Side-chain replacements in a minibinder directed at PSEEN4031

The target was PSEEN4031, a UPF0260 protein from Pseudomonas entomophila. Its site comprised a strand leading into an acidic loop, together with a C-terminal region in which acidic, hydrophobic and basic side chains lay close together.

Target sequence: MNADTAPFWRRKTLDQLDSKEWESLCDGCGLCCLQKLEDEEDNSVYYTSIACKLLDLQTCQCSDYPNRFKHVPDCIQLTPGKADQFKWLPPTCGYRLVSEGQDLPAWHHLVSGDRTQVHEQRISRSGRMLSENDVDEDDWEDHLIFRAG

Starting minibinder, 93 residues: QKKSEAPNARRIKLKLPYKVIALITEEVEKEEREGKKLSDEERSFKILERVLEEYGDKPYVKTYLKMLKAKGALPAFKRNKSLYDEAIKVINQ

A model of the two together, with the target as the first chain:
Amino acid sequence: MNADTAPFWRRKTLDQLDSKEWESLCDGCGLCCLQKLEDEEDNSVYYTSIACKLLDLQTCQCSDYPNRFKHVPDCIQLTPGKADQFKWLPPTCGYRLVSEGQDLPAWHHLVSGDRTQVHEQRISRSGRMLSENDVDEDDWEDHLIFRAG
Amino acid sequence: QKKSEAPNARRIKLKLPYKVIALITEEVEKEEREGKKLSDEERSFKILERVLEEYGDKPYVKTYLKMLKAKGALPAFKRNKSLYDEAIKVINQ
Repeated sequence: MNADTAPFWRRKTLDQLDSKEWESLCDGCGLCCLQKLEDEEDNSVYYTSIACKLLDLQTCQCSDYPNRFKHVPDCIQLTPGKADQFKWLPPTCGYRLVSEGQDLPAWHHLVSGDRTQVHEQRISRSGRMLSENDVDEDDWEDHLIFRAG
Repeated sequence: QKKSEAPNARRIKLKLPYKVIALITEEVEKEEREGKKLSDEERSFKILERVLEEYGDKPYVKTYLKMLKAKGALPAFKRNKSLYDEAIKVINQ
């Protein structure tokens, strides 16, 4: 078996991906749409279970992706040029993993062929989130679930 | 320390017990994915048990437990009597 049969994420850097390859790295977990708190003392980033107002809490998909910046001006944008800055992404995120030279996990749809594994393996928080519309921002600290870095 | 590049992260002074609880929550959830799935109640008990076991002598845990009691959140742990009694001991020391 020759090197040309290796999957693209083992052969290419993020800036070498075409748009289909780039989009396919997203596992659909929705974790990057959770509200984040950055600790002033050491700049570590903690994730809450409090979701962006646009996130569908069951599907983990943005309810209005085309217009998201109109409603959420500081919504995230991931580009290959920012790959050296991906430490704030969830540790399971395909963009972070590939940027760090890591392989994709077995549950990732590119490996398993199954887009439901991210939910069945409880990587996503489908059904285990609260909308930011329902939680006072002063209370977000009560809802921390993991540290990204 | 370099400031993170997370565009929508709110910078705050995070209180120590919440950071400890976040790390323990992540640890318990990783173990759950590798083993037996826990109910929400079982997970809550395991998290508190580990907090008390590893950090029960820390003043910030006593403060945190007093806050849980004041919010009416502590009585739910009475279903695990030994855990509840241990939490009350920490509050009362």

All structures and outcomes described here came from computation, and no affinity was measured.

In the starting model, binder Arg10 and Ile12 paired through their backbones with target Lys36, Glu38 and Glu40. The binder's N-terminal loop lay against target Trp88, and its first helix ran across target Tyr46 and the C-terminal region. Each candidate was made from, and compared with, the best design up to that point, termed the baseline. Replacements were always in the binder.

1. Ser4Glu and Ala6Pro in the N-terminal loop, with Leu23Glu in the first helix, lowered predicted affinity. Ser4 had hydrogen-bonded to target Glu38, whereas Glu4 lost those bonds and brought negative charge to an acidic neighbourhood. Pro6 kept the contact with target Trp88 and added Val45. Glu23 replaced packing against target Arg147 with a salt bridge and hydrogen-bonded to target Tyr46. Losses in the loop may have outweighed these gains, but the replacements were not tested separately.

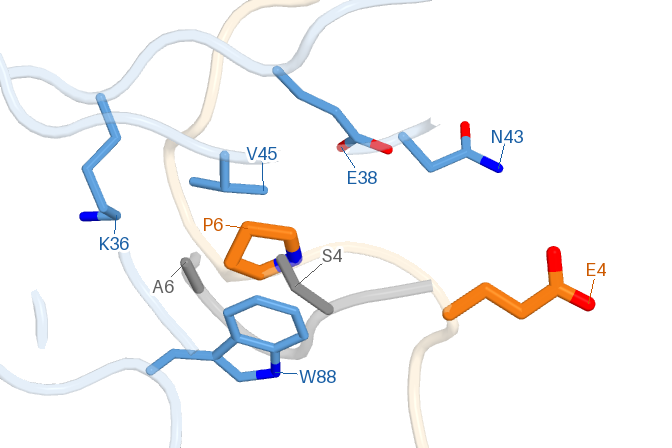
Ala6Pro and Ser4Glu are shown near target Glu38, Val45 and Trp88, with old side chains in gray, new ones in orange and target residues in blue. The close-ups each come from a single predicted structure, whose polar contacts are dashed; some don't hold up in repeat predictions, and the text doesn't count them.

2. Computed binding went down sharply with Arg10Tyr, Arg11Tyr and Lys19Ser. The two strand arginines had formed salt bridges with target Glu137 and Glu38, respectively, and the helical lysine with target Asp39. The candidate could not be placed reliably on the target, so its new contacts were unknown. Removing so much positive charge opposite an acidic surface was a plausible cause.

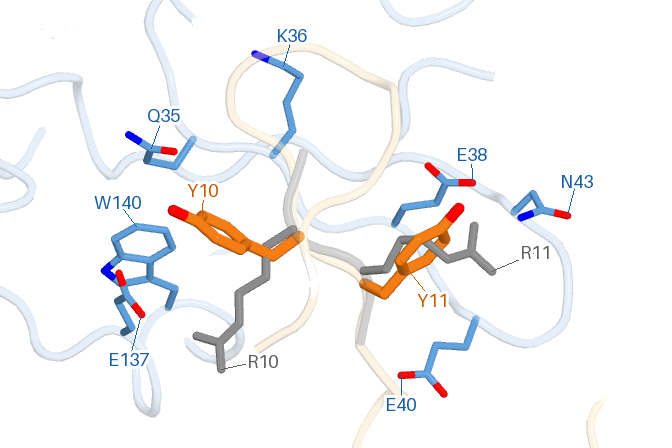
Arg10Tyr and Arg11Tyr are shown with target Glu38, Glu40, Asn43 and Glu137.

3. Glu26Gln, in the first helix, raised predicted affinity slightly. Like the glutamate, Gln26 rested against target Phe146, but it also hydrogen-bonded to the backbone of target Arg147. An amide can donate a hydrogen bond where a carboxylate cannot, which probably explained the gain. Binder Lys19 also acquired a salt bridge to target Glu41. This candidate became the baseline.

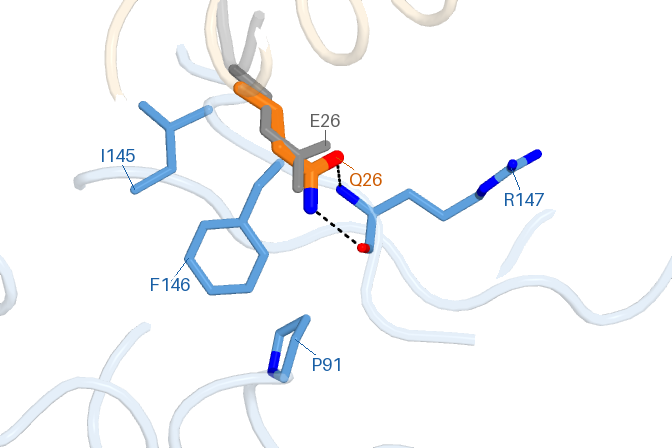
Glu26Gln is shown beside target Ile145, Phe146 and Arg147.

4. The first-helix replacements Tyr18Asn, Thr25Leu and Arg33Gln were together predicted to be harmful. Asn18 still hydrogen-bonded to target Asp142 and reached Leu144, but lacked the aromatic ring's packing against target Glu141 and Asp142. Leu25 touched target Ile145 as threonine had, while Gln33 kept target Ile123 and lost Gln121. The shorter side chains at 18 and 33 may have covered the site less well.

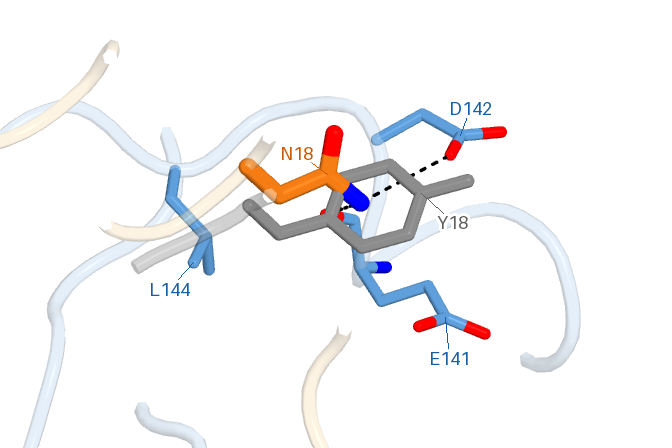
Tyr18Asn is shown with target Glu141, Asp142 and Leu144.

5. With Asn8His, Ala9Ser and Lys46Arg, predicted affinity was essentially unchanged. In the loop, Asn8 had hydrogen-bonded to target Lys36 and touched Asp74; His8 made a backbone bond to Lys36 and lay against target Val72, Cys75 and Ile76. Ser9 largely lost alanine's contact with target Lys36, and position 46, in the second helix, remained off the interface. Gains and losses may have balanced, and the baseline was retained.

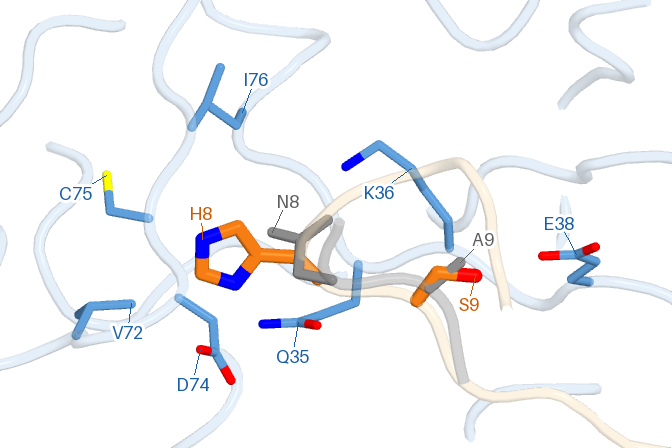
Asn8His and Ala9Ser are shown among target Lys36, Val72, Asp74, Cys75 and Ile76.

6. Lys71Tyr, in the third helix, was expected to reduce affinity. The lysine had formed a salt bridge with target Asp142, which the neutral tyrosine only grazed. This suggested that a positive partner suited that aspartate better than an aromatic ring did.

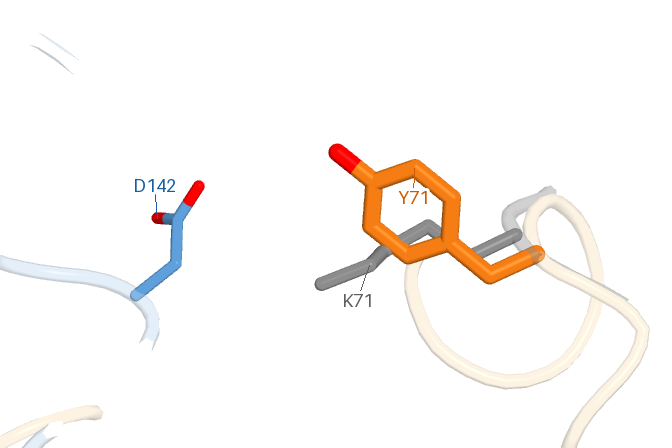
Lys71Tyr is shown near target Asp142, with the old binder superimposed on the new pose.

7. Predicted affinity fell with Lys62Glu, also in the third helix. Neither side chain made a lasting contact with the target. Elsewhere, binder Asn8, Arg10 and Ile12 lost packing against target Asp74, Glu137 and Leu37, respectively, but nothing at position 62 itself explained the result.

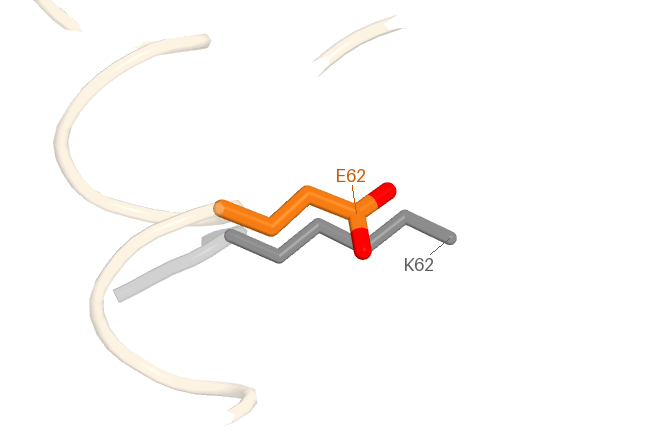
Lys62Glu is shown with no target residue close enough to draw.

8. Asn8Gly in the loop and Ala76Pro in the fourth helix left computed binding about level, and were not kept. Gly8 gave up the hydrogen bond to target Lys36 and the contact with Asp74, while position 76 stayed away from the target. The backbone of binder Pro7 gained a bond to target Lys36, so the loop may have compensated by rearranging.

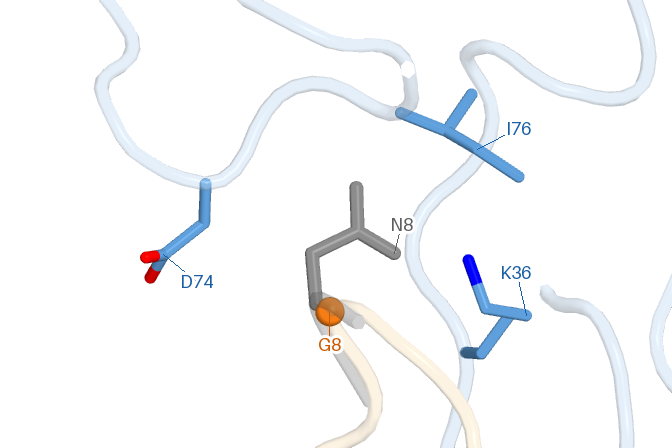
Asn8Gly is shown with target Lys36, Asp74 and Ile76.

9. For the loop replacement Glu5Lys, predicted affinity was probably lower. Glu5 had rested on target Gln85, whereas Lys5 lay against target Trp88, and binder Asn8 lost its contacts with target Lys36 and Asp74. The added charge found no salt bridge and may simply have unsettled the loop.

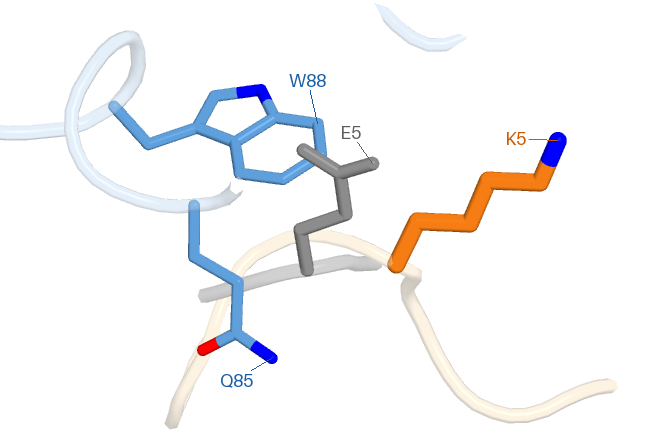
Glu5Lys is shown beside target Gln85 and Trp88.

10. Combining Val20Glu in the first helix with Lys71Arg made predicted affinity fall steeply. Position 20 had no persistent target contact in either form, and Arg71 only brushed target Asp142, where lysine had made a salt bridge. Binder Leu14 also lost contact with target Glu141. These losses may have contributed, although they did not readily account for so large a fall.

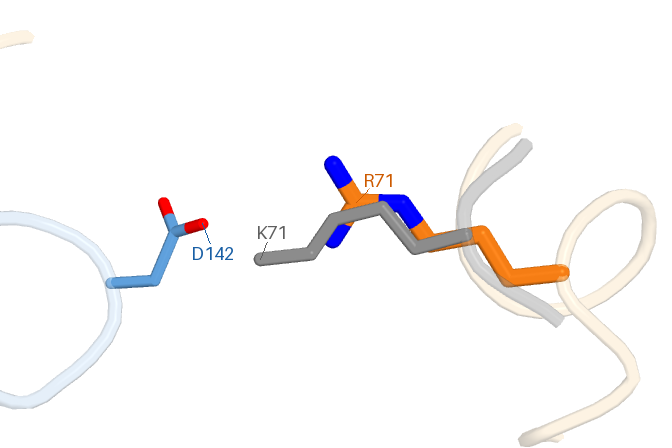
Lys71Arg is shown near target Asp142.

11. Asn8His alone was predicted to be harmful. The histidine made backbone hydrogen bonds with target Lys36 and Asp74 and reached target Cys33, Gln35, Cys52 and Val72, a wider surface than asparagine had covered. However, binder Ala9 and Arg10 lost packing against target Lys36 and Leu37. The ring was perhaps accommodated at its neighbours' expense, a net cost not seen when Ala9Ser and Lys46Arg accompanied it in candidate 5.

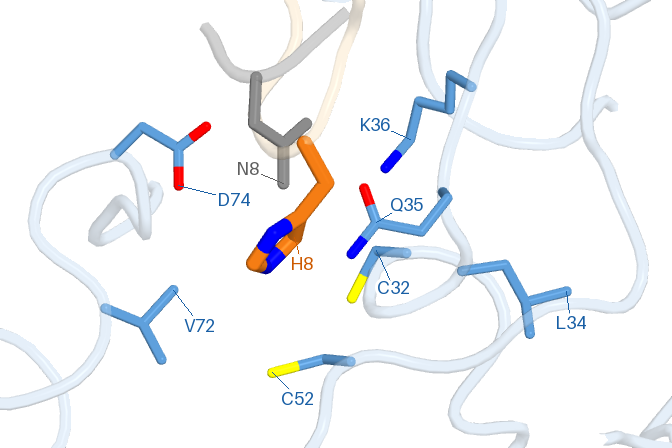
Asn8His is shown among target Gln35, Lys36, Cys52, Val72 and Asp74.

12. Lys37Pro with Lys71Arg was predicted to be harmless but offered no gain, so the baseline stood. Pro37, in the loop after the first helix, lost lysine's contact with target Arg122, a pairing of like charges that may have been worth little. Arg71 preserved the salt bridge to target Asp142 here, suggesting that arginine did not in itself explain the outcome of candidate 10.

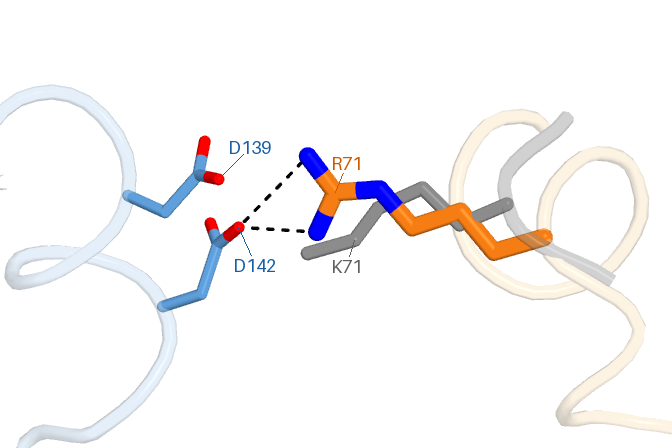
Lys71Arg is shown with target Asp139 and Asp142.

13. Computed binding hardly moved with Thr25Met, which was not carried forward. Methionine lay against target Ile145, just as threonine and the earlier leucine had. This first-helix position appeared to have room for a longer hydrophobic side chain without benefiting from it.

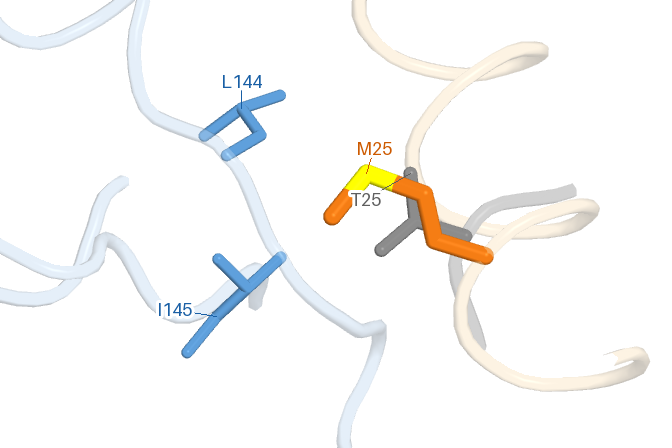
Thr25Met is shown beside target Leu144 and Ile145.

14. When Ala22Trp was introduced into the first helix, predicted affinity was far lower. The alanine methyl group had fitted against target Tyr46 and Leu144. Tryptophan instead met target Arg147, the binder shifted, and binder Arg10 and Leu14 lost contact with target Leu37. The indole was most likely too large for this closely packed spot.

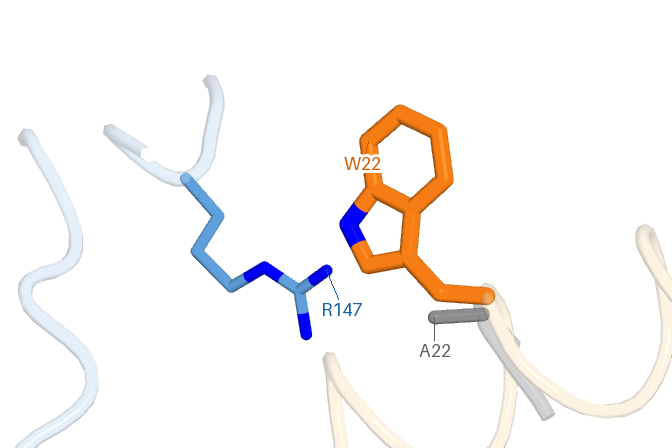
Ala22Trp is shown near target Arg147, with the old binder superimposed on the new pose.

15. Phe45Asn in the second helix and Ser82Glu in the fifth were expected to reduce affinity slightly. Neither position engaged the target before or after replacement, so direct contacts gave no explanation. Exchanging an aromatic residue for a small polar one could have loosened the binder's own packing.

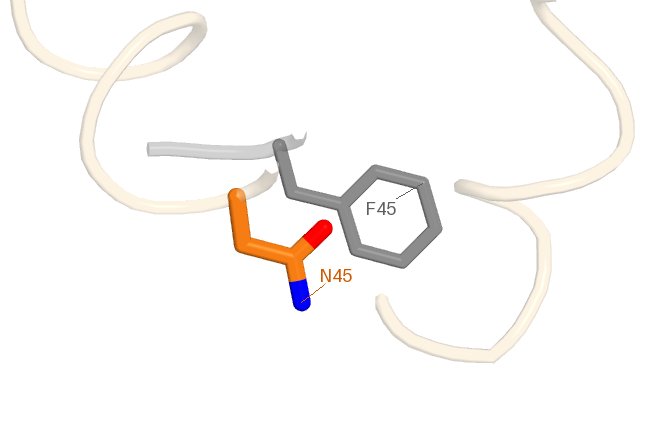
Phe45Asn is shown with no target residue within drawing range.

16. With Val20Glu, Ser44Asp and Lys62Glu, one in each of the first three helices, computed binding went up. None of these positions had a stable target contact before or after. Binder Lys13, Lys19 and Lys66 gained packing against target Glu40, Asp39 and Asp142, respectively, while binder Leu14 and Lys15 lost contacts with target Glu141. Lys62Glu had been unfavourable alone, as had Val20Glu alongside Lys71Arg, so the effects appeared to depend on context; Ser44Asp was never isolated and could not be credited. All three entered the baseline.

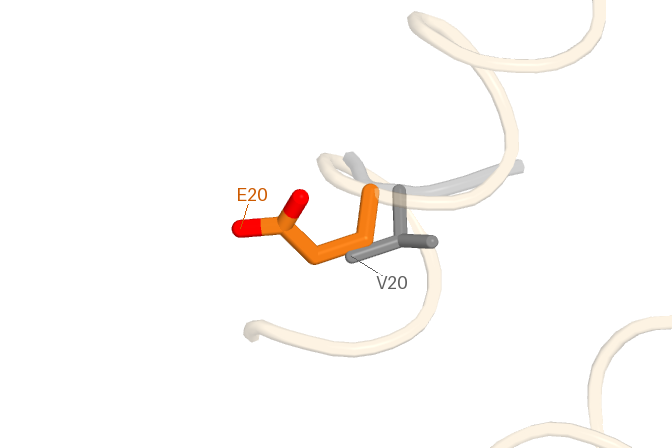
Val20Glu is shown with no target residue near enough to include.

17. Glu86Arg, in the fifth helix, left predicted affinity much the same and was not adopted. Neither residue held a contact with the target. Although some contacts shifted elsewhere, the charge at this position seemed to matter little.

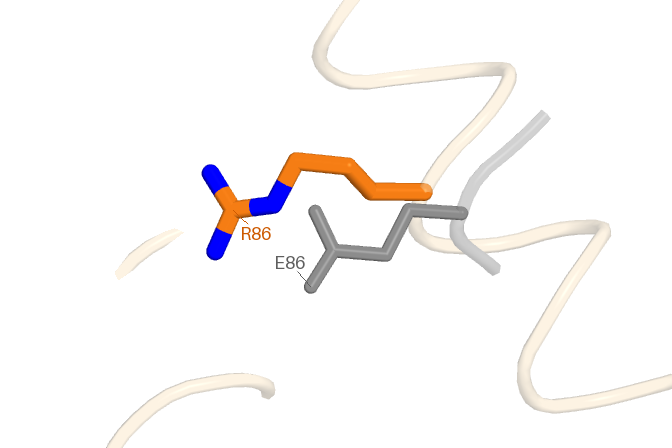
Glu86Arg is shown without target residues, as none lay close enough.

18. Tyr55Phe in the second helix, paired with Lys71Arg, was expected to enhance affinity. Position 55 stayed off the interface, and in this background both lysine and arginine at 71 only skimmed target His143. Binder Leu14 and Lys15 regained contacts with target Glu141, and binder Arg33 met target Gln121, though some other packing was lost. A subtle adjustment of the binder's fold was possible, but the two contributions could not be separated. Both replacements were kept.

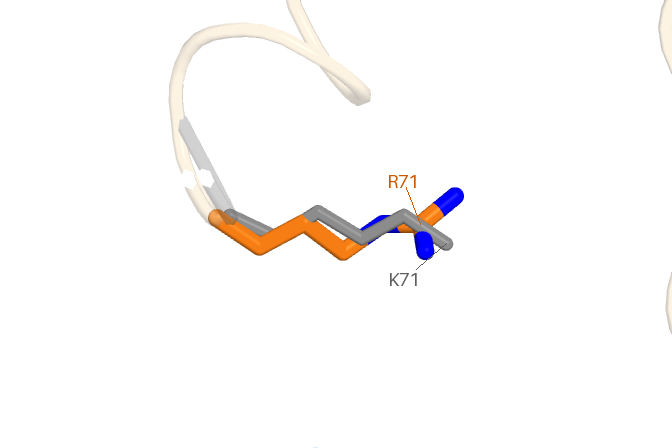
Lys71Arg is shown with no target residue close enough to draw.

Candidate 18 was the best design overall, with a predicted affinity far higher than that of the starting binder. It carried Val20Glu, Glu26Gln, Ser44Asp, Tyr55Phe, Lys62Glu and Lys71Arg.

Final sequence: QKKSEAPNARRIKLKLPYKEIALITQEVEKEEREGKKLSDEERDFKILERVLEEFGDKPYVETYLKMLKARGALPAFKRNKSLYDEAIKVINQ

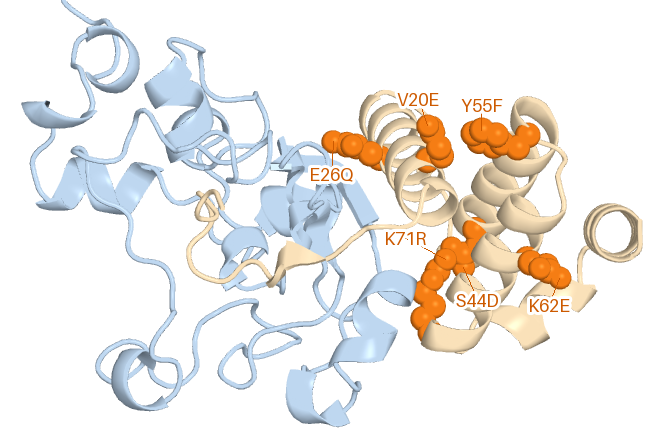
The final complex is shown with the target in pale blue, the binder in pale orange and the side chains that differed from the start as orange spheres.

Taken together, the predictions favoured a binder that paired a short strand with target Lys36 to Glu40 and met the surrounding acidic residues with positive charge. Binder Arg10, Arg11, Lys15 and Lys19 formed salt bridges with target Glu137, Glu38, Glu141 and Asp39, respectively, while hydrophobic Ile12 and Leu14 of the binder covered target Leu37. Target Asp142 also appeared to prefer a basic partner, supplied initially by binder Lys71 and finally by Lys66.

Along the binder's first helix, the favoured arrangement had tyrosine at 18, a small side chain at 22 against target Tyr46 and Leu144, and an amide at 26 for the backbone of target Arg147. Position 25 tolerated threonine or methionine. Further along, the charge pattern reversed, with binder Glu29 meeting target Arg125, and binder Glu32 and Asp40 meeting target Arg122.

The predictions argued most strongly against bulk at 22, the joint removal of the charges at 10, 11 and 19, and Val20Glu with Lys71Arg in the absence of the other late replacements. Tyrosine at 71 was also disfavoured, and no candidate that altered the N-terminal loop improved on its baseline. Positions outside the interface affected computed binding in ways that depended on their companions, and were best judged in combination.